Mutating an antibody Fv against a YdeI/OmpD-associated protein

The target was a YdeI/OmpD-associated family protein from Myxococcota.

Target sequence: MPGHVRAALDKRDLLEAFRARPRYQQDDYLKWLALAVGEAAKKARLAQFLDELAAGDKFKGEPWSPPPPVARATSPDAG

Starting Fv (heavy chain H:, light chain L:, each numbered sequentially): VH: QVQLQESGPGLVAPSQSLSITCTVSGFSLTDASVNWVRQPPGKGLEWLGMISSSGSTNYNSALKSRLSISKDNSKSQVFLKMNSLHTDDTARYYCARSWAGMFIYWGQGTTVTVSS VL: DIVLTQSPASLSASVGETVTITCRASGNVKKSLAWYQQKQGKSPQLLVYYTSKLADGVPSRFSGSGSGTQYSLKINSLQPDDFGSYYCQHNYYGITTFGGGTKLEIK

Folding the sequences together gives this model.
């Protein structure tokens, strides 16, 4: 993972959301980000990537069925 | 299983400093962000700040001059320090693990009373 | 920073009624809006994320909606277990803000 991508994920609190994606999406996202040509395309793809991780329901513009694992606090109660 | 547990002093005098420890288990602090949230008695939730997996910090802008968040990854501990306490800082203090900016796992919270 | 204005501050309703709680953001939050339920003496629990997605185990009588700056939480067929406080929340680039909360009391 390129350092600027890791930093962007960390700043937006999205690192775990990225790691929860299927391996093929993780690999394809990183490839897609790397293949962007020009600063405008790099910025636009990075923004789309981060927004899709935050929403959890898209992959490169297409609907993605499995939502990320978001558990209610019915796991061992911390409170 | 993911757990967070806060430990604090209970009672603190005004003008002193508050130190609270969040001990976590079931995950690594190198892989997750931890947040501090407080709730004064009978009032709403107030976010205090976050420490990221890399150790970067973000703070509530209204409180940032008095706050410090740090961690020890090897001890699975996150620390909140707040200086120059006022009686208005009386609250229940929570730590919470966030995922995509949402707080899924919360500690039980610890009550801190700021009183003479 | 985004400010979340939640209304009403308190609400009294009977079992079986439908209630709606609103959250207005000071800027476009692009549906990145969550709702938490807090029962008396307990930690908050995630209820809804990304405007309308229910957390695991949340009954379908809860629903979230909205876009831009205007968001709502709707509770159909109110149950005794639903009383407590509700908070909206947004995260903007690692900065979290909560709404002021809505206390829901069952008559």
């Amino acid at each position: 993972m390129p350092g600027h991508v890791r930093a962007a994920l960390d700043k937006r609190d999205l690192l775990e959301a990225f790691r929860a994606r299927p391996r093929y999406q993780q690999d394809d996202y990183l490839k897609w980000l790397a293949l962007a040509v020009g600063e405008a395309a790099k910025k636009a793809r990075l923004a789309q990537f981060l927004d899709e991780l935050a929403a959890g329901d898209k992959f490169k513009g297409e609907p993605w069925s499995p939502p990320p694992p978001v558990a209610r606090a019915t796991s061992p109660d911390a409170g | 299983q993911v757990q967070l547990q806060e430990s604090g002093p209970g009672l603190v005098a005004p003008s002193q400093s508050l130190s609270i420890t969040c001990t976590v288990s079931g995950f690594s602090l190198t892989d997750a962000s931890v947040n501090w949230v407080r709730q004064p008695p009978g009032k709403g939730l107030e976010w205090l700040g976050m420490i990221s997996s890399s150790g970067s910090t973000n703070y509530n802008s209204a409180l940032k001059s008095r706050l410090s968040i740090s961690k020890d990854n090897s001890k699975s501990q996150v620390f909140l320090k707040m200086n120059s306490l006022h009686t208005d800082d009386t609250a229940r203090y929570y730590c919470a693990r966030s995922w995509a900016g949402m707080f899924i796992y919360w500690g039980q919270g610890t009550t801190v009373t700021v009183s003479s | 920073d985004i400010v979340l204005t939640q209304s009403p501050a308190s609400l009294s309703a009977s079992v079986g009624e439908t209630v709606t709680i609103t959250c207005r953001a000071s800027g476009n939050v692009k549906k990145s809006l969550a709702w938490y339920q807090q029962k008396q003496g307990k930690s908050p629990q995630l209820l809804v994320y990304y405007t309308s997605k229910l957390a695991d185990g949340v009954p379908s009588r809860f629903s979230g909606s909205g876009s831009g700056t205007q968001y709502s939480l709707k509770i159909n067929s109110l149950q005794p277990d639903d009383f407590g406080s509700y908070y909206c929340q947004h995260n903007y680039y690692g900065i979290t803000t909560f709404g002021g909360g809505t206390k829901l009391e069952i008559k």

Every structure here was modeled, and every binding outcome is a prediction drawn from the modeling, not a measurement.

The first mutant, H:D31->S + H:S98->H, was predicted to impair binding, so the starting Fv remained the parent. H:D31 had formed a salt bridge with target R19, and H:S98 in CDR-H3 a hydrogen bond with target D13. The mutant could not be placed reliably on the target. Losing the charge pair or crowding D13 with a histidine ring could each have been responsible.

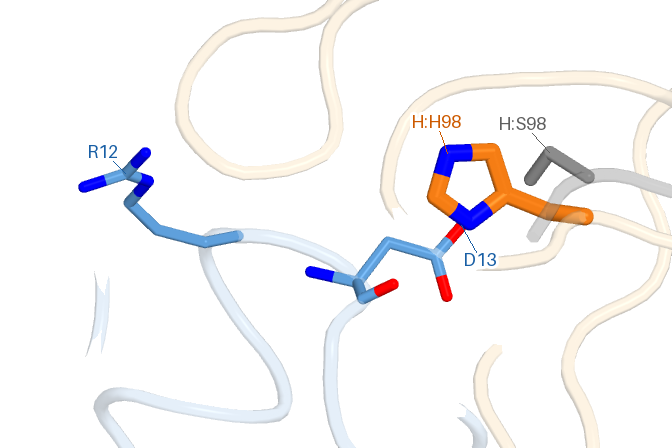
H:S98->H near target R12 and D13, with the old side chain gray, the new one orange and target residues blue. In every panel, a dashed line is a polar contact in that particular model; only those that persist from model to model count as bonds in the text.

With L:Y50->L + L:D56->K, both in CDR-L2, the modeled interaction was essentially unaffected, and the parent stayed. Leucine rested against target A55 as tyrosine had, suggesting that this small nonpolar contact did not require a ring. L:D56 had only grazed target V70, A71 and R72, and the lysine likewise skimmed P69 and V70.

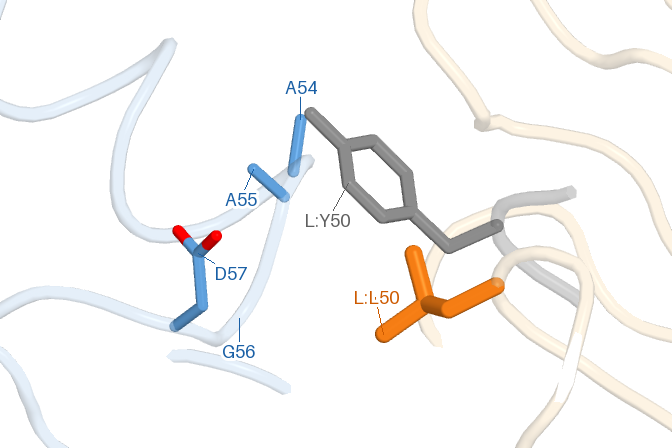
L:Y50->L beside target A54, A55, G56 and D57.

H:G101->D + L:Y49->R was flagged for a predicted affinity loss and dropped. The backbone of H:G101 in CDR-H3 had hydrogen-bonded to target D13, while framework residue L:Y49 had leaned on target V70. No dependable binding geometry emerged. An aspartate next to D13 would plausibly be repelled, though the arginine may also have contributed.

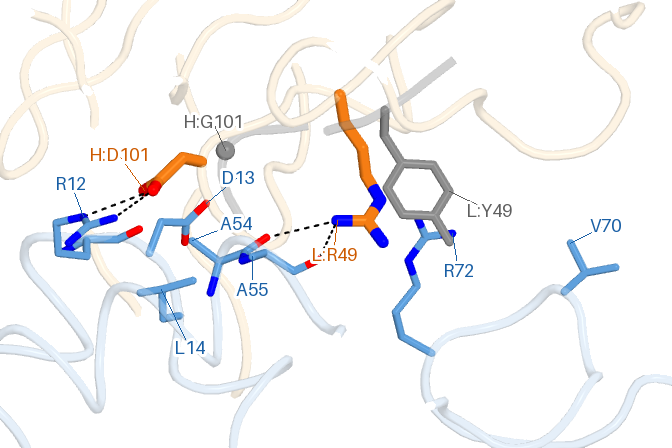
L:Y49->R and H:G101->D with nearby target residues, including D13, V70 and R72.

H:S54->K reduced predicted target engagement relative to the parent and was discarded. This CDR-H2 serine had hydrogen-bonded to target D10. Lysine might seem a natural partner for an aspartate, but the mutant's placement was uncertain. Perhaps the long side chain overshot a contact suited to a short hydroxyl, or came too near target R6.

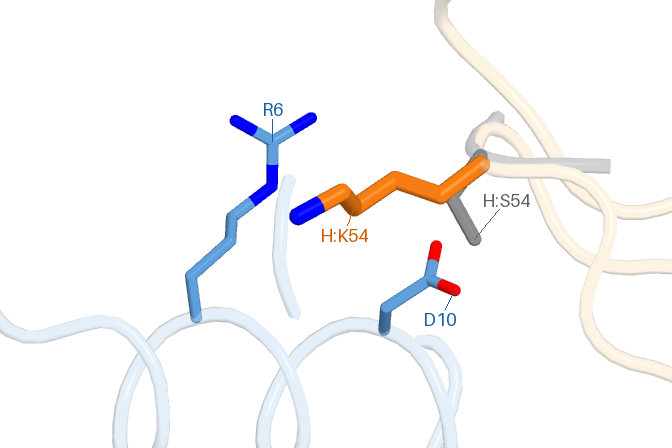
H:S54->K beside target R6 and D10.

L:Y50->R + L:K53->R was predicted to improve binding greatly and became the new parent. Previously, L:Y50 had touched target A55 and L:K53 had paired with target D57. Now the Fv shifted, and both CDR-L2 arginines formed salt bridges with target D77. L:R50 kept the A55 contact and added hydrogen bonds to the backbone of target L53 and A54, while L:R53 lay against target P66. Arginine can donate several hydrogen bonds at once, which likely suited this mix of carbonyls and acid, but neither mutation was tested alone.

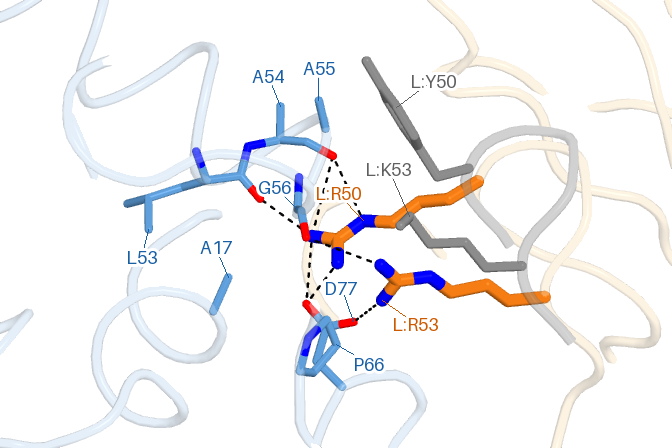
L:Y50->R + L:K53->R among target residues including L53, A54, A55, P66 and D77.

The computed interaction was about the same with H:M50->F + H:S54->E, so these CDR-H2 mutations were not kept. H:M50 had packed against target D13, which phenylalanine only brushed. H:E54 gained a salt bridge to target R6 and bonded to D10 through its backbone, but put a negative charge beside that aspartate. H:S52 and H:S56 picked up hydrogen bonds to D10, while the links from H:D31 to target R19 and from H:S53 to R6 disappeared. The gains and losses apparently canceled.

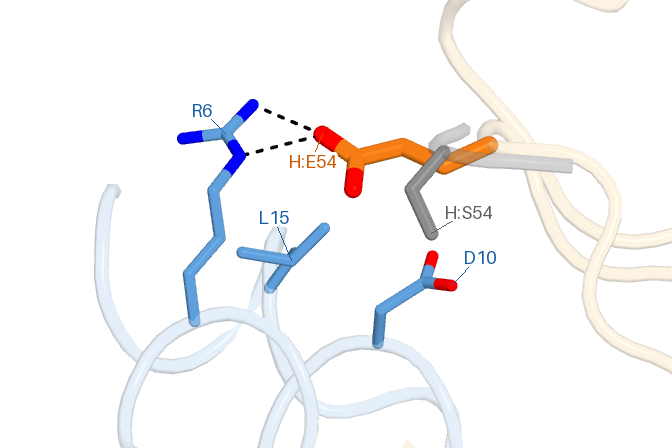
H:S54->E with target R6, D10 and L15.

H:S98->I + H:A100->G came back with a large predicted affinity loss and was rejected. Both CDR-H3 residues had hydrogen-bonded to target D13, H:A100 backbone to backbone. There was no trustworthy model of the new contacts. Isoleucine has no hydroxyl to offer, and glycine may have loosened the loop around the aspartate.

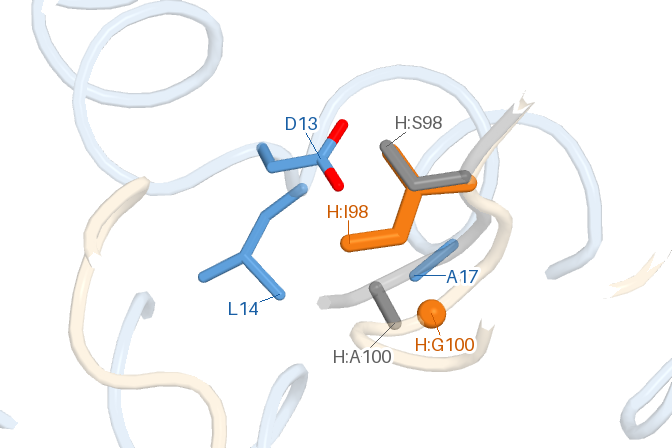
H:S98->I + H:A100->G overlaid on the parent's pose, with target D13, L14 and A17.

Modeled engagement fell far below the parent's with H:Y105->D + L:G94->R, which was also dropped. H:Y105 in CDR-H3 had bonded to the backbone of target T74, whereas aspartate made no lasting contact. In CDR-L3, arginine packed against target K11, which glycine had scarcely reached. The Fv moved, gaining contacts that included a salt bridge from L:R53 to target D57, but losing those from H:D31, H:S52 and H:S53 to target R19, D10 and R6, respectively. The new contacts seemingly could not repay those losses.

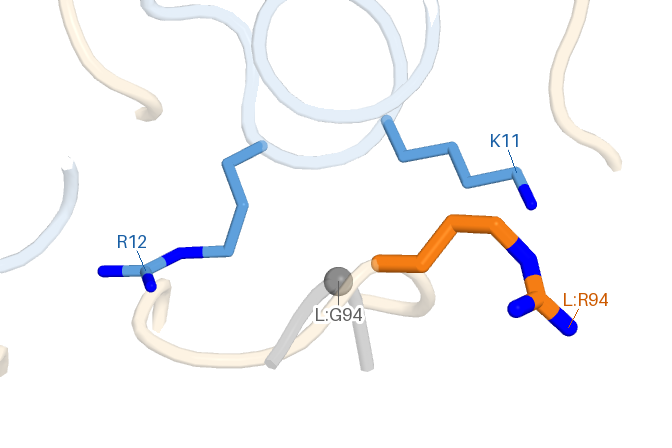
L:G94->R next to target K11 and R12.

L:R50->V + L:Y93->W was expected to impair binding severely, and the parent stood. Valine kept the contact with target A55 but gave up arginine's backbone hydrogen bonds and its bridge to D77. Tryptophan in CDR-L3 covered target K11 as well as R12, tyrosine's partner. The pose changed, separating L:R53 from target P66 and H:S53 from target R6. Losing arginine's polar contacts was a likely cause, although the bulkier ring could have shared the blame.

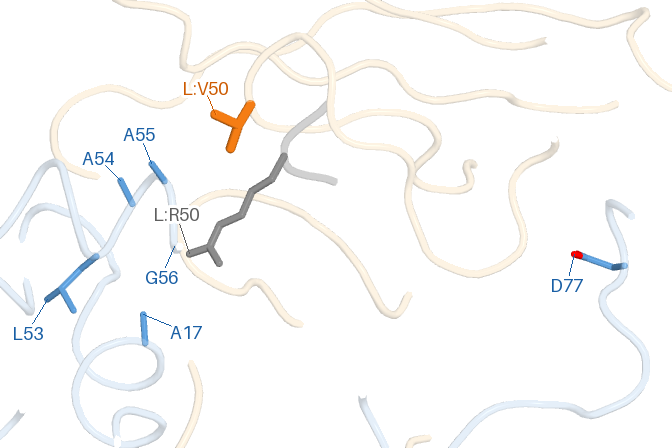
L:R50->V with target residues including L53, A54, A55 and D77.

The predicted interaction suffered badly with L:S32->F, so it was not adopted. This CDR-L1 serine had hardly touched target A54 and A55, and phenylalanine packed against both. However, the Fv shifted, L:R50 lost its bonds to the backbone of target L53 and A54, and H:S53 lost target R6. Although L:R53 gained a bridge to target D57, the ring appeared to displace more than it added.

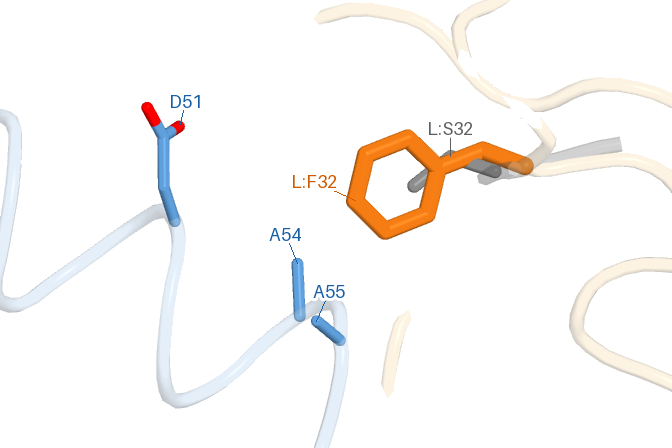
L:S32->F facing target D51, A54 and A55.

L:Y49->E + L:R53->Q was flagged for lower predicted affinity and set aside. L:Y49 had packed against target P76 and bonded to its backbone, and glutamate traded this for a salt bridge with target R72, which H:I104 now touched too. Glutamine held neither of L:R53's target partners, P66 and D77. The new charge pair was presumably too little compensation.

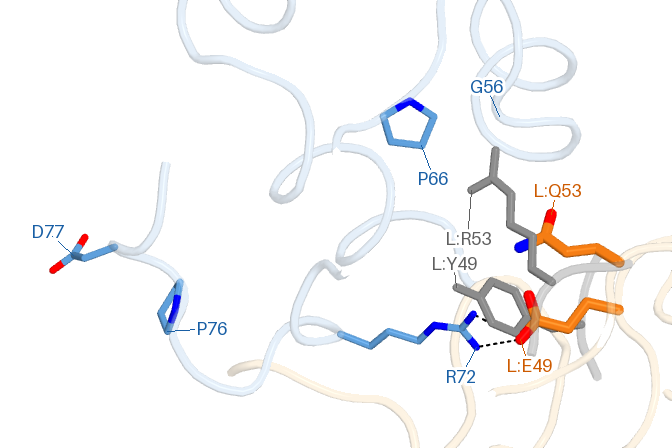
L:Y49->E + L:R53->Q with target G56, P66, R72, P76 and D77.

L:D56->Y sharply reduced computed engagement and was not kept. The position stayed peripheral, with aspartate grazing target A73 and tyrosine grazing V70, A71 and R72. Yet the pose moved, costing L:R50 its two bonds to the target backbone and L:R53 its contact with target P66. The local contacts did not explain that movement, and lysine had been tolerated here in an earlier double mutant.

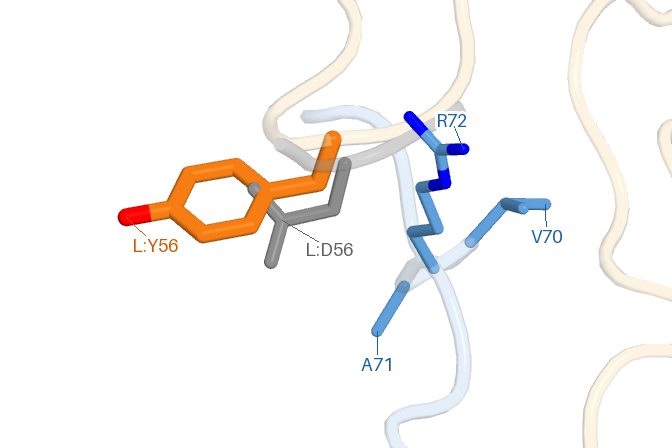
L:D56->Y near target V70, A71 and R72, with the parent overlaid on the mutant's pose.

H:S52->T + H:S54->A was predicted to weaken binding, leaving the parent in place. Threonine kept serine's packing against target D10 and added a hydrogen bond. Alanine could bond to D10 only through its backbone, and H:S53 lost its bond to target R6. The missing hydroxyl may have mattered, or the branched threonine may have disturbed CDR-H2.

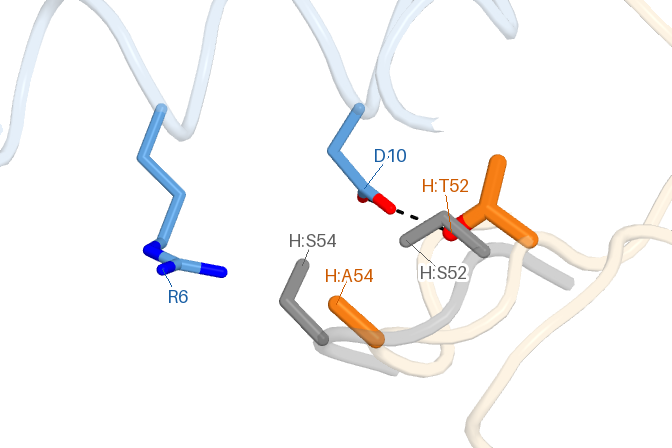
H:S52->T + H:S54->A beside target R6 and D10.

The modeled interaction benefited from L:S32->F + L:Y93->D, and this mutant became the parent. Where serine had made only glancing contact, L:F32 packed against target D51, A54 and A55. L:D93 gave up tyrosine's contact with target R12 and just brushed K11. L:R53 gained a hydrogen bond to the backbone of target A55 and a salt bridge to D57, while L:R50 lost its two backbone bonds and H:S53 lost target R6.

Phenylalanine alone had fared very poorly in the same parent, so the difference came from adding L:Y93->D. Possibly removing one ring let the Fv seat the other, or an acid suited the nearby target K11 and R12. The aspartate was never tried alone, so its independent value remained unknown.

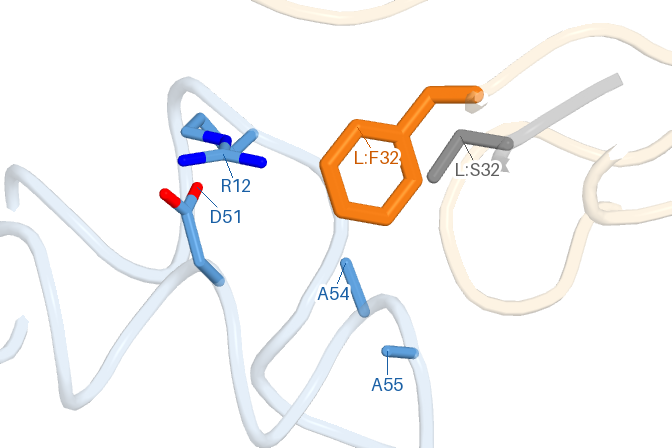
L:S32->F with target R12, D51, A54 and A55.

H:T30->A + H:S98->L drew a flag for a large predicted affinity loss and was discarded. The backbone of H:T30 in CDR-H1 had bonded to target R19, whereas alanine only skimmed R6. Leucine lost serine's hydrogen bond to target D13. As the Fv shifted, H:A100 and H:G101 also let go of D13 and H:W99 left target A17, despite a few new contacts elsewhere. All three replacements of H:S98 had now fared worse, suggesting a need for its small hydroxyl, though each came with a second mutation.

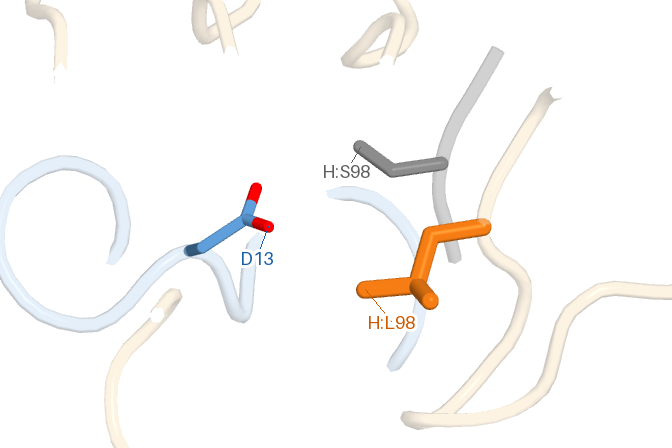
H:S98->L beside target D13.

H:W99->Y improved predicted engagement relative to the parent and was kept. Tryptophan in CDR-H3 had contacted target E16, A17, A20 and V70, while tyrosine touched only E16 and A17. The contacts alone did not explain the gain. The smaller ring may simply have fitted more comfortably against this helix.

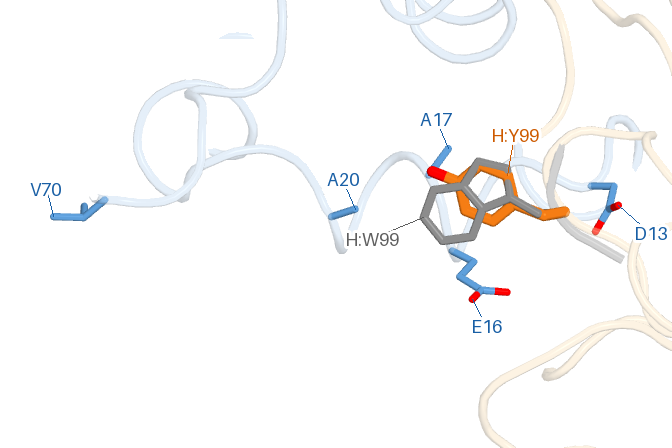
H:W99->Y with target D13, E16, A17, A20 and V70.

The best design overall carried H:W99->Y + L:S32->F + L:Y50->R + L:K53->R + L:Y93->D. It was predicted to bind far better than the starting Fv, and its interface was modeled with confidence.

Final Fv: VH: QVQLQESGPGLVAPSQSLSITCTVSGFSLTDASVNWVRQPPGKGLEWLGMISSSGSTNYNSALKSRLSISKDNSKSQVFLKMNSLHTDDTARYYCARSYAGMFIYWGQGTTVTVSS VL: DIVLTQSPASLSASVGETVTITCRASGNVKKFLAWYQQKQGKSPQLLVYRTSRLADGVPSRFSGSGSGTQYSLKINSLQPDDFGSYYCQHNYDGITTFGGGTKLEIK

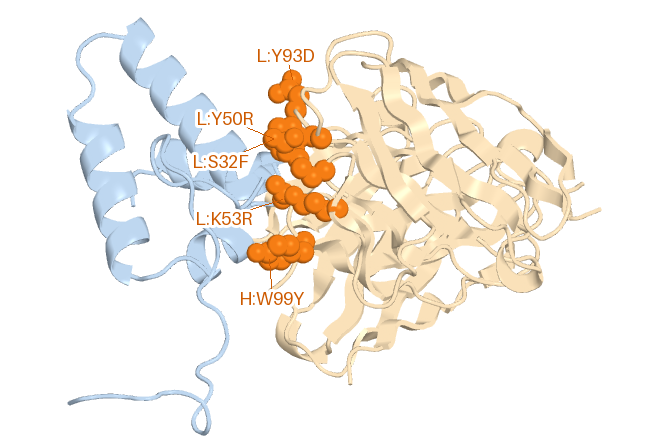
The whole final complex, with the target pale blue, the Fv pale orange and side chains that differ from the start as orange spheres.

For this target, the predictions favored small polar side chains around two aspartates. Target D13 was held by H:S33, H:S98 and the backbones of H:A100 and H:G101, with H:M50 packed alongside, while target D10 took hydrogen bonds from H:S52 and H:S54. Nearby, H:R97 paired with target E16, and tyrosine was preferred to tryptophan at H:99.

On the light chain, they favored arginines together at L:50 and L:53, which ended up against target A55, with L:R53 also bridging to D57. L:K30 paired with target D51, and L:Y92 held target R12. Phenylalanine at L:32 covered target D51, A54 and A55, but was favored only alongside L:D93.

The predictions argued against lysine at H:54, tyrosine at L:56 and, on evidence from paired mutations, against bulk at H:98, an acid at H:101 or removal of either CDR-L2 arginine. Extra local contact was a poor guide whenever it came at the cost of hydrogen bonds elsewhere.